Swapping side chains on a minibinder for a copper-binding protein

The target is a copper-binding protein from Pseudomonadota, or possibly one domain of it: MTATLKLAAALAALAIVPASSHAHHSFAMFDQQNERWIEGTVAEFQWTNPHTFIQVSVQQNGRAVVWSLEGGSPNILSRNGWRRTALQPGDKVRILLYPLRNGQPGGTFVEVHKEDGSVYYYHG

The starting minibinder, our first reference, is: MKMSPKVLKKFKKVEKIVKKLLKNEDPKDKHVNFDEEDNQIVVFLNKKHLKKLIKELIKNGFDEKKISIKKHPKFPGYDPDIIYMVVFIKV

This is the structural model for those sequences.
Amino acid sequence: MTATLKLAAALAALAIVPASSHAHHSFAMFDQQNERWIEGTVAEFQWTNPHTFIQVSVQQNGRAVVWSLEGGSPNILSRNGWRRTALQPGDKVRILLYPLRNGQPGGTFVEVHKEDGSVYYYHG
Amino acid sequence: MKMSPKVLKKFKKVEKIVKKLLKNEDPKDKHVNFDEEDNQIVVFLNKKHLKKLIKELIKNGFDEKKISIKKHPKFPGYDPDIIYMVVFIKV
């Protein structure tokens, strides 16, 4: 095994793809130019892999509409101070999000503000 | 928390299996992550490939008893015609 052959194999191994490709496809479905605040009550906090979700009941035009908000993995959220118990059903929240481009009630959460003054960040 | 060298080898083996098996899938419909909290490899994929993935994992020495499978939560941003599955591999 010559140095040239090992170098070519090492260059092939250096082509290990970084994890950034996951973030790109997730961002494509969200409108990052139009941040939006919603207020509501947490219906569910799904501490799941590879994405977490917050289901938020929001009063819109006299009706309750559930907004589905996607977040990063538990690893990413934990690095930003989240725990599995950060949100519970019944928690009242104000949430900054990037909305879905398809117009459905949903998006990706950026900041979650609880009634007790706690703030949880995902993008920031 | 970084993966240990032994866990990293297993993770890269799973990545290779997924890359080969799902080569024709849109990147948004597949990925492999590591869950530090539960020390497990996580694979996100279209249900139509699930059986082949499990077969390939077992063929490549992964313990079936350490594999669990869940349906991924629905999300209005996803393709409505795809059932997404998550495969967890305890390491």

Nothing here is measured in a lab: the structures are predictions, and each effect is judged from the modelled interface.

1. What does F11Y do? F11, in the binder's first helix, has no steady contact with the target. The swap is predicted to be beneficial, and this variant becomes the reference. Y11 makes no steady contact either, and binder Y78 loses its packing on target F53, so the contacts don't explain the gain.

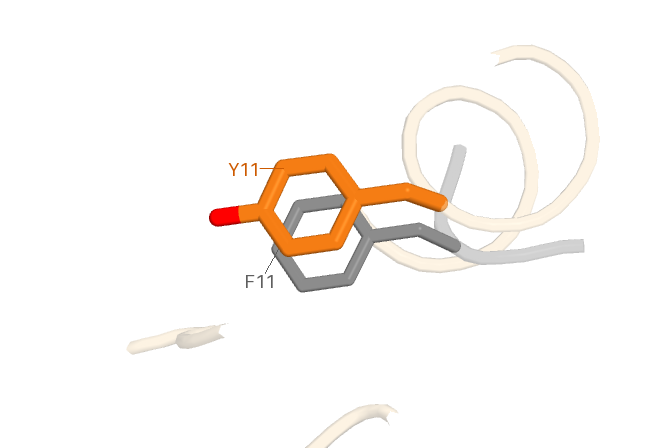
F11Y, with the old side chain gray and the new one orange; target residues, blue in these close-ups, are too distant to appear. These views use one predicted model apiece and draw its polar contacts as dashes; the text counts only contacts that most of the models share.

2. How does H31E fare? H31, on the binder's first strand, rests against target P50. The modelled interaction gets stronger, so E31 joins Y11 in the reference. The glutamate keeps the P50 contact, packs against target H25 and hydrogen-bonds to target H51, while binder Y78 regains target F53. A carboxylate probably suits these histidines, which can donate hydrogen bonds and sometimes carry a positive charge.

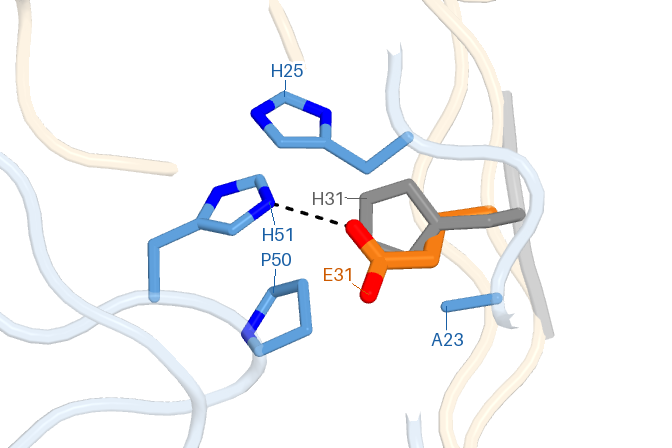
H31E, with the old binder laid onto the new pose, beside target A23, H25, P50 and H51.

3. What about N33F, on the same strand? N33 only grazes target P50 and S73. This change is predicted to be very damaging. The ring packs against both residues, but binder F34 and E36 lose their backbone hydrogen bonds to target N75. Its bulk may push that stretch of the binder out of position.

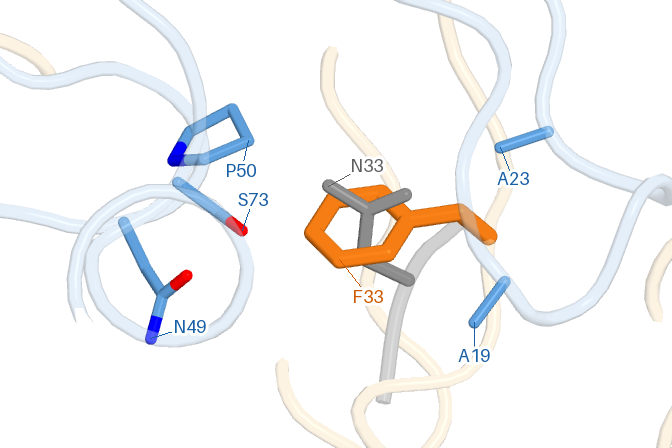
N33F with target A19, A23, N49, P50 and S73.

4. What happens with E31W? E31 touches target H25 and P50 and hydrogen-bonds to target H51. The modelled interaction gets much weaker. Tryptophan lies against both histidines but gives up the hydrogen bond and the P50 contact, and binder F34 loses its bond to target N75. A large neutral ring seems a poor substitute for the carboxylate.

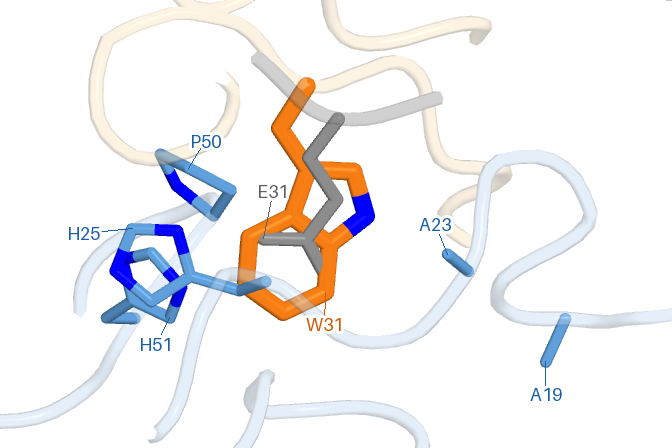
E31W with target A19, A23, H25, P50 and H51.

5. Does K2Q make a difference? K2 sits in a loop at the start of the binder, with no lasting target contact. The swap is predicted to be neutral, and the reference keeps its lysine. Q2 also stays clear of the target, which probably explains why removing this charge matters so little.

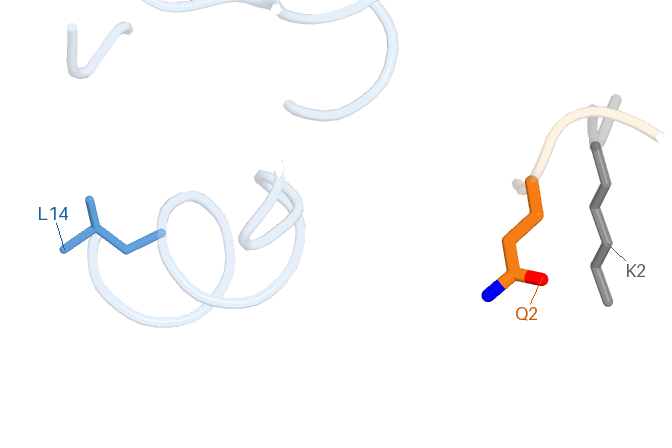
K2Q with target L14.

6. How does V32D play out? V32, on the first strand, just brushes target A23. The variant is predicted to be deleterious. D32 hydrogen-bonds to target N75 and forms a salt bridge with target R79, but the pose shifts. Binder E36 loses its backbone bond to N75, and binder V42 and Y78 come off target P50 and F53, respectively. The new polar contacts apparently cost more than they return.

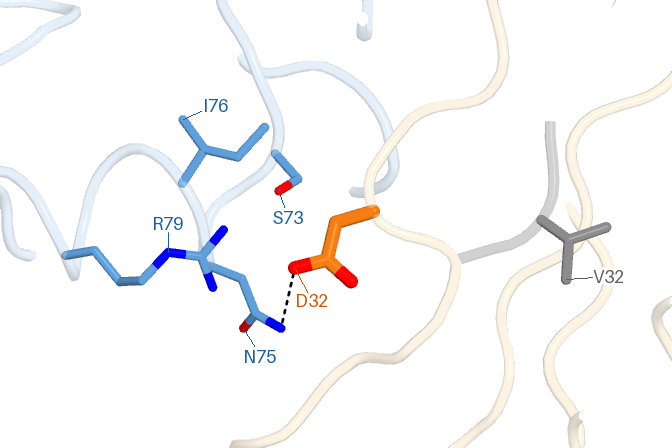
V32D, with the old binder laid onto the new pose, beside target S73, N75, I76 and R79.

7. What comes of F44L? F44, on the binder's second strand, lies against target P50 and H51. Leucine is predicted to be tolerated, though it is not carried forward. It keeps only the P50 contact, and binder H72 and Y78 lose their hydrogen bonds to H51, while binder E31 gains packing there. Nonpolar contact with the proline may be this position's main job.

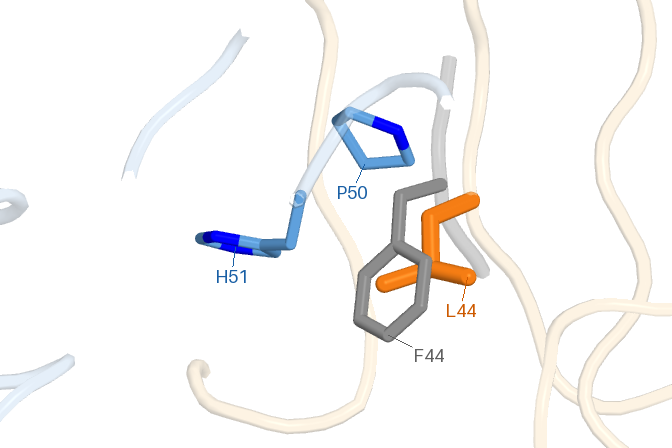
F44L with target P50 and H51.

8. And V86Y, on the fourth strand? V86 also sits against target P50. The swap is predicted to be severely harmful. No reliable pose emerges, so there are no new contacts to read. One possibility is that tyrosine is too large for the space valine fills.

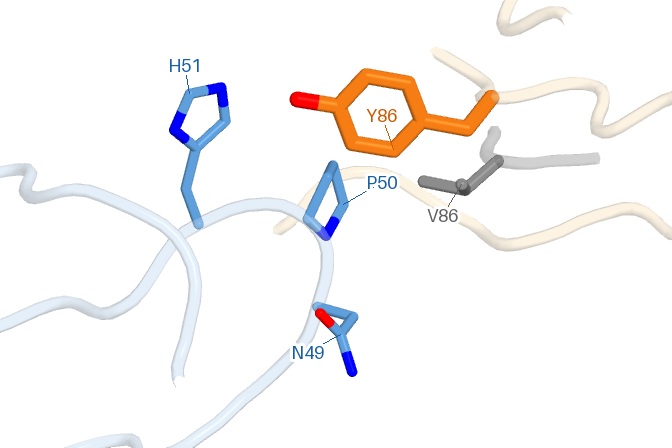
V86Y with target N49, P50 and H51.

9. What does E31Q change? E31 holds target H25, P50 and H51, the last through a hydrogen bond. With glutamine, the modelled interaction gets weaker. Q31 is nearly the same shape and makes the same contacts, so the contacts alone don't account for the drop. The likeliest cause is the missing negative charge beside the histidines.

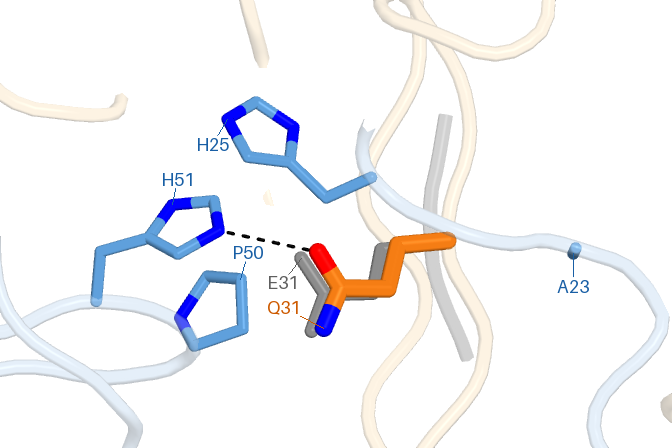
E31Q with target A23, H25, P50 and H51.

10. Where does F75Y lead? F75, in a binder loop, nestles among target M29, F30, F53, S68, L69, E70 and L100. Adding the hydroxyl is predicted to be damaging. Y75 retains only F53 from that set and instead packs against and hydrogen-bonds to target Q46. The largely nonpolar pocket probably has no good place for a hydroxyl, so the ring settles elsewhere.

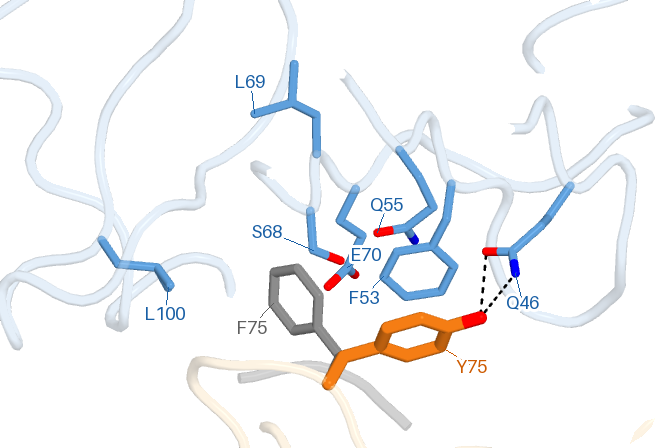
F75Y with target Q46, F53, Q55, S68, L69, E70 and L100.

11. How about F44H? The reference still has F44 against target P50 and H51. This variant is predicted to be strongly deleterious. H44 touches only P50, binder V42 slips off that proline, and binder H72 lets go of H51. Leucine loses similar H51 contacts at little cost, so histidine's polarity is the more plausible problem.

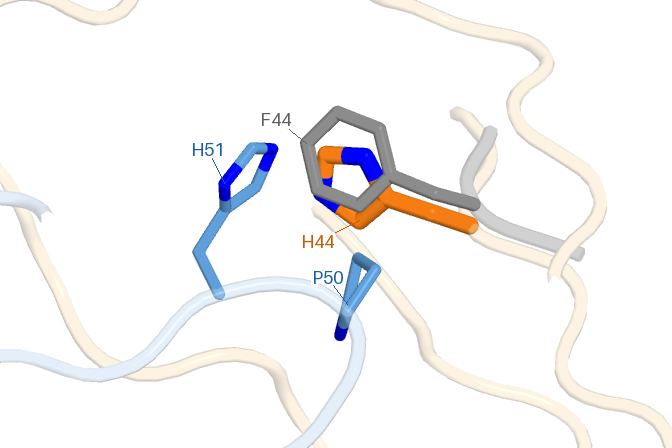
F44H with target P50 and H51.

12. What is the effect of N33D? N33 makes only glancing contact with target P50 and S73. The swap is predicted to be advantageous, and the reference now carries Y11, E31 and D33. Aspartate touches the same residues just as lightly, so no new contact explains the gain. It may add favorable charge without the bulk that phenylalanine brings here.

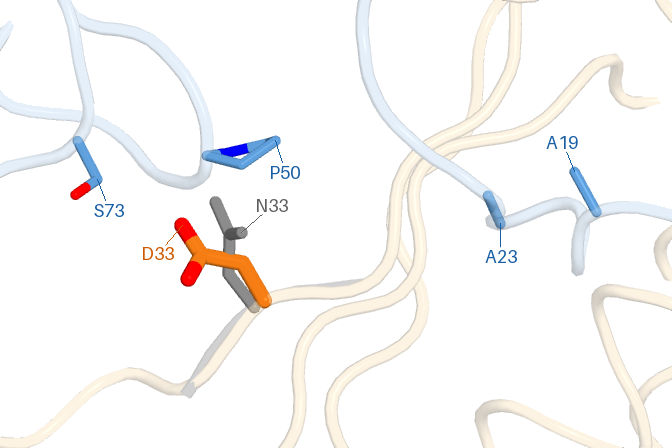
N33D with target A19, A23, P50 and S73.

13. What follows from E31S? E31 reaches target H25 and P50 and bonds to target H51. The change is predicted to be harmful. Serine only skims P50 and engages neither histidine. Together with the histidine, tryptophan and glutamine results, this suggests the position benefits from both reach and negative charge.

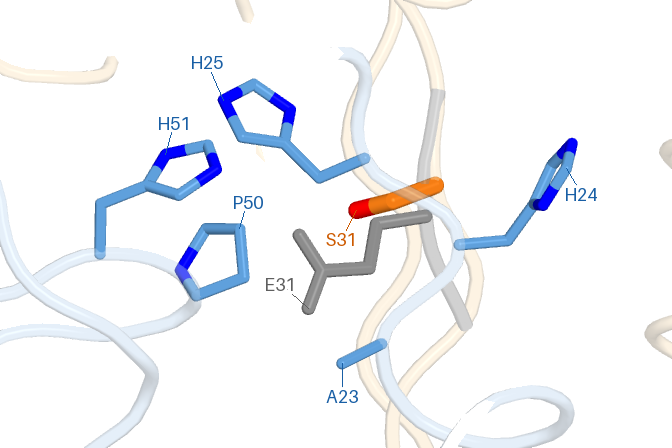
E31S with target A23, H24, H25, P50 and H51.

14. How does F44Y compare? F44 covers target P50 and H51. The extra hydroxyl is predicted to be harmless, with no clear gain, and the reference stays as it is. Y44 preserves both contacts. Phenylalanine, leucine and tyrosine all offer the proline a sizeable nonpolar surface, which may be why they do about equally well and histidine does not.

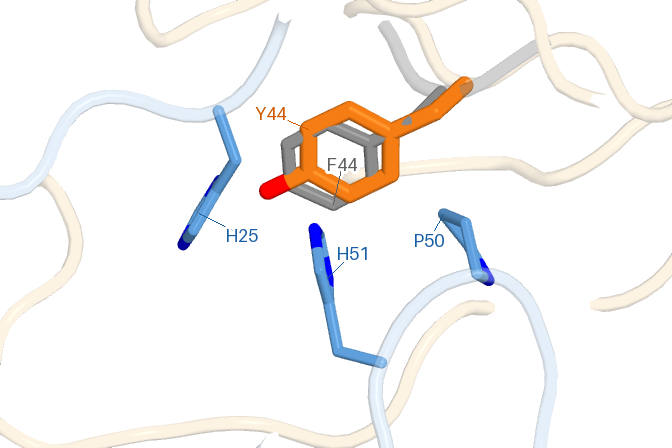
F44Y with target H25, P50 and H51.

15. What does E36F do? E36, in the loop after the first strand, packs against target N75, bonds to it through the backbone and forms a salt bridge with target R79. The modelled interaction becomes far weaker. F36 hardly reaches N75, the pose shifts, and binder E31 trades target P50 and H51 for new bonds to target H25 and S26. Losing the salt bridge probably releases an anchor that positions the whole strand.

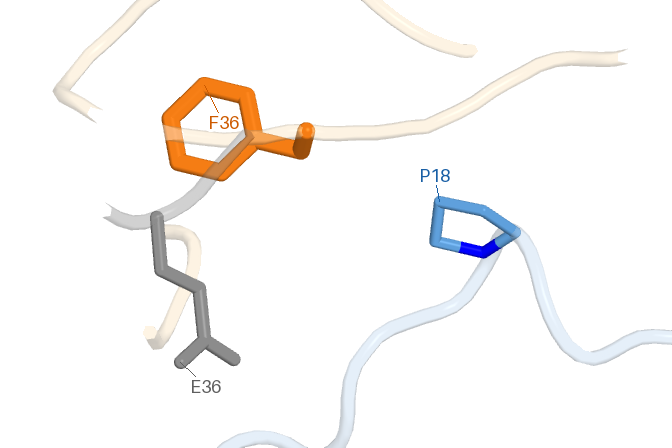
E36F, with the old binder laid onto the new pose, beside target P18.

16. What happens with Y78D? Y78, in the same binder loop as F75, packs against target M29 and F53 and hydrogen-bonds to target H51 and E70. The swap is predicted to be highly damaging. D78 keeps none of these contacts and bonds to target H24 in a shifted pose. Aspartate is probably too short to fill the site, and E70 may repel it.

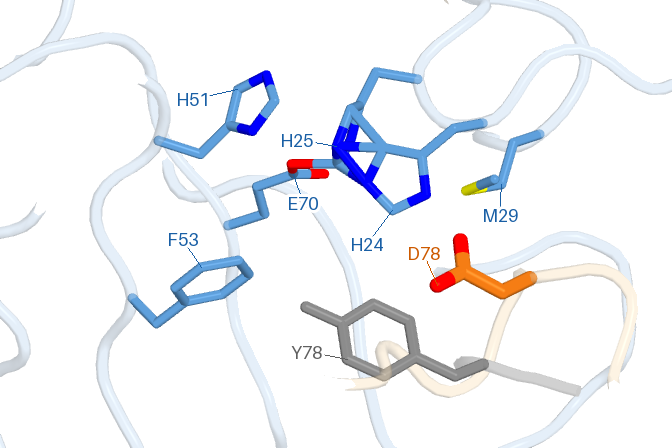
Y78D with target H24, H25, M29, H51, F53 and E70.

17. And H72I, earlier in that loop? H72 hydrogen-bonds to target H51 and leans on both it and target F53. Here the modelled interaction weakens. I72 finds no steady partner, binder F44 and Y78 lose their contacts with H51, and Y78 also leaves target M29. Isoleucine's side chain cannot hydrogen-bond, and the histidine may have been steadying its neighbors too.

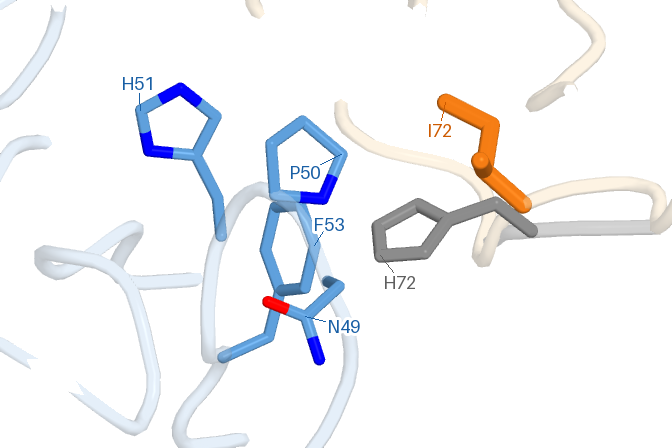
H72I with target N49, P50, H51 and F53.

18. Does K30R matter? K30, in the loop before the first strand, only brushes target H24 and H25. Arginine is predicted to be neutral and is not kept. R30 has no steady target contact, and the small gains and losses elsewhere may cancel out.

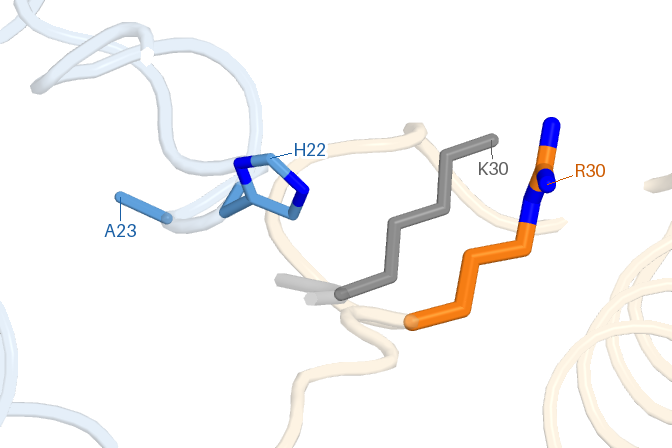
K30R with target H22 and A23.

19. What about K30F? The lysine's contact with target H24 and H25 is again the faint one of the reference. This swap is predicted to be tolerated, leaving the reference unchanged. F30 on the binder merely grazes H24. With lysine, arginine and phenylalanine faring alike, the position seems to contribute little.

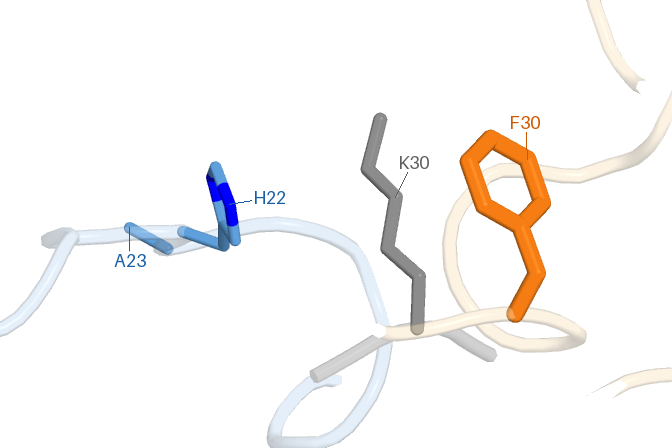
K30F with target H22 and A23.

The best design overall combines F11Y, H31E and N33D. Its predicted interaction is much stronger than that of the starting design, and its interface is modelled with confidence. Its sequence is: MKMSPKVLKKYKKVEKIVKKLLKNEDPKDKEVDFDEEDNQIVVFLNKKHLKKLIKELIKNGFDEKKISIKKHPKFPGYDPDIIYMVVFIKV

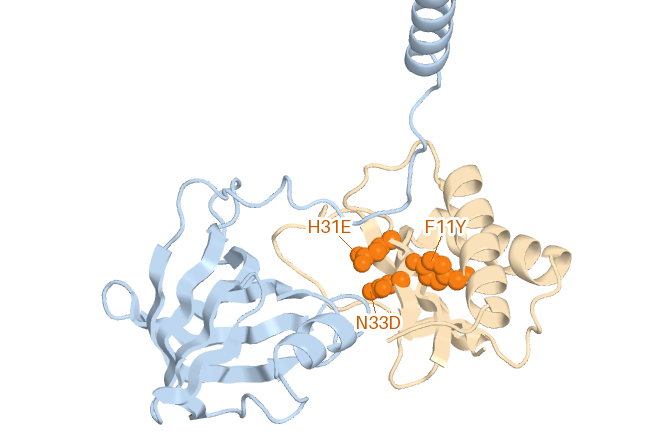
The final complex, with the target pale blue, the binder pale orange and the side chains that differ from the start as orange spheres.

So what does this target want? In the binder loop that meets target M29 and F53, the predictions favor phenylalanine over tyrosine at 75, tyrosine at 78 to combine packing with bonds to target H51 and E70, and histidine at 72. Around target P50, they favor a compact valine at 86 and a mostly nonpolar side chain at 44, where phenylalanine, leucine and tyrosine all serve.

Along the first strand and the loop after it, they favor acids in particular places: glutamate at 31 beside target H25 and H51, aspartate at 33, and glutamate at 36 paired with target R79, with the backbone bonds to target N75 intact. Tyrosine at 11 is favored for reasons the contacts leave open, while positions 2 and 30 look permissive.

The predictions argue against bulky rings at binder positions 31, 33, 36 and 86, histidine at 44, and aspartate at 32 or 78. Even a new salt bridge can leave the modelled interaction weaker when established contacts are lost along the way.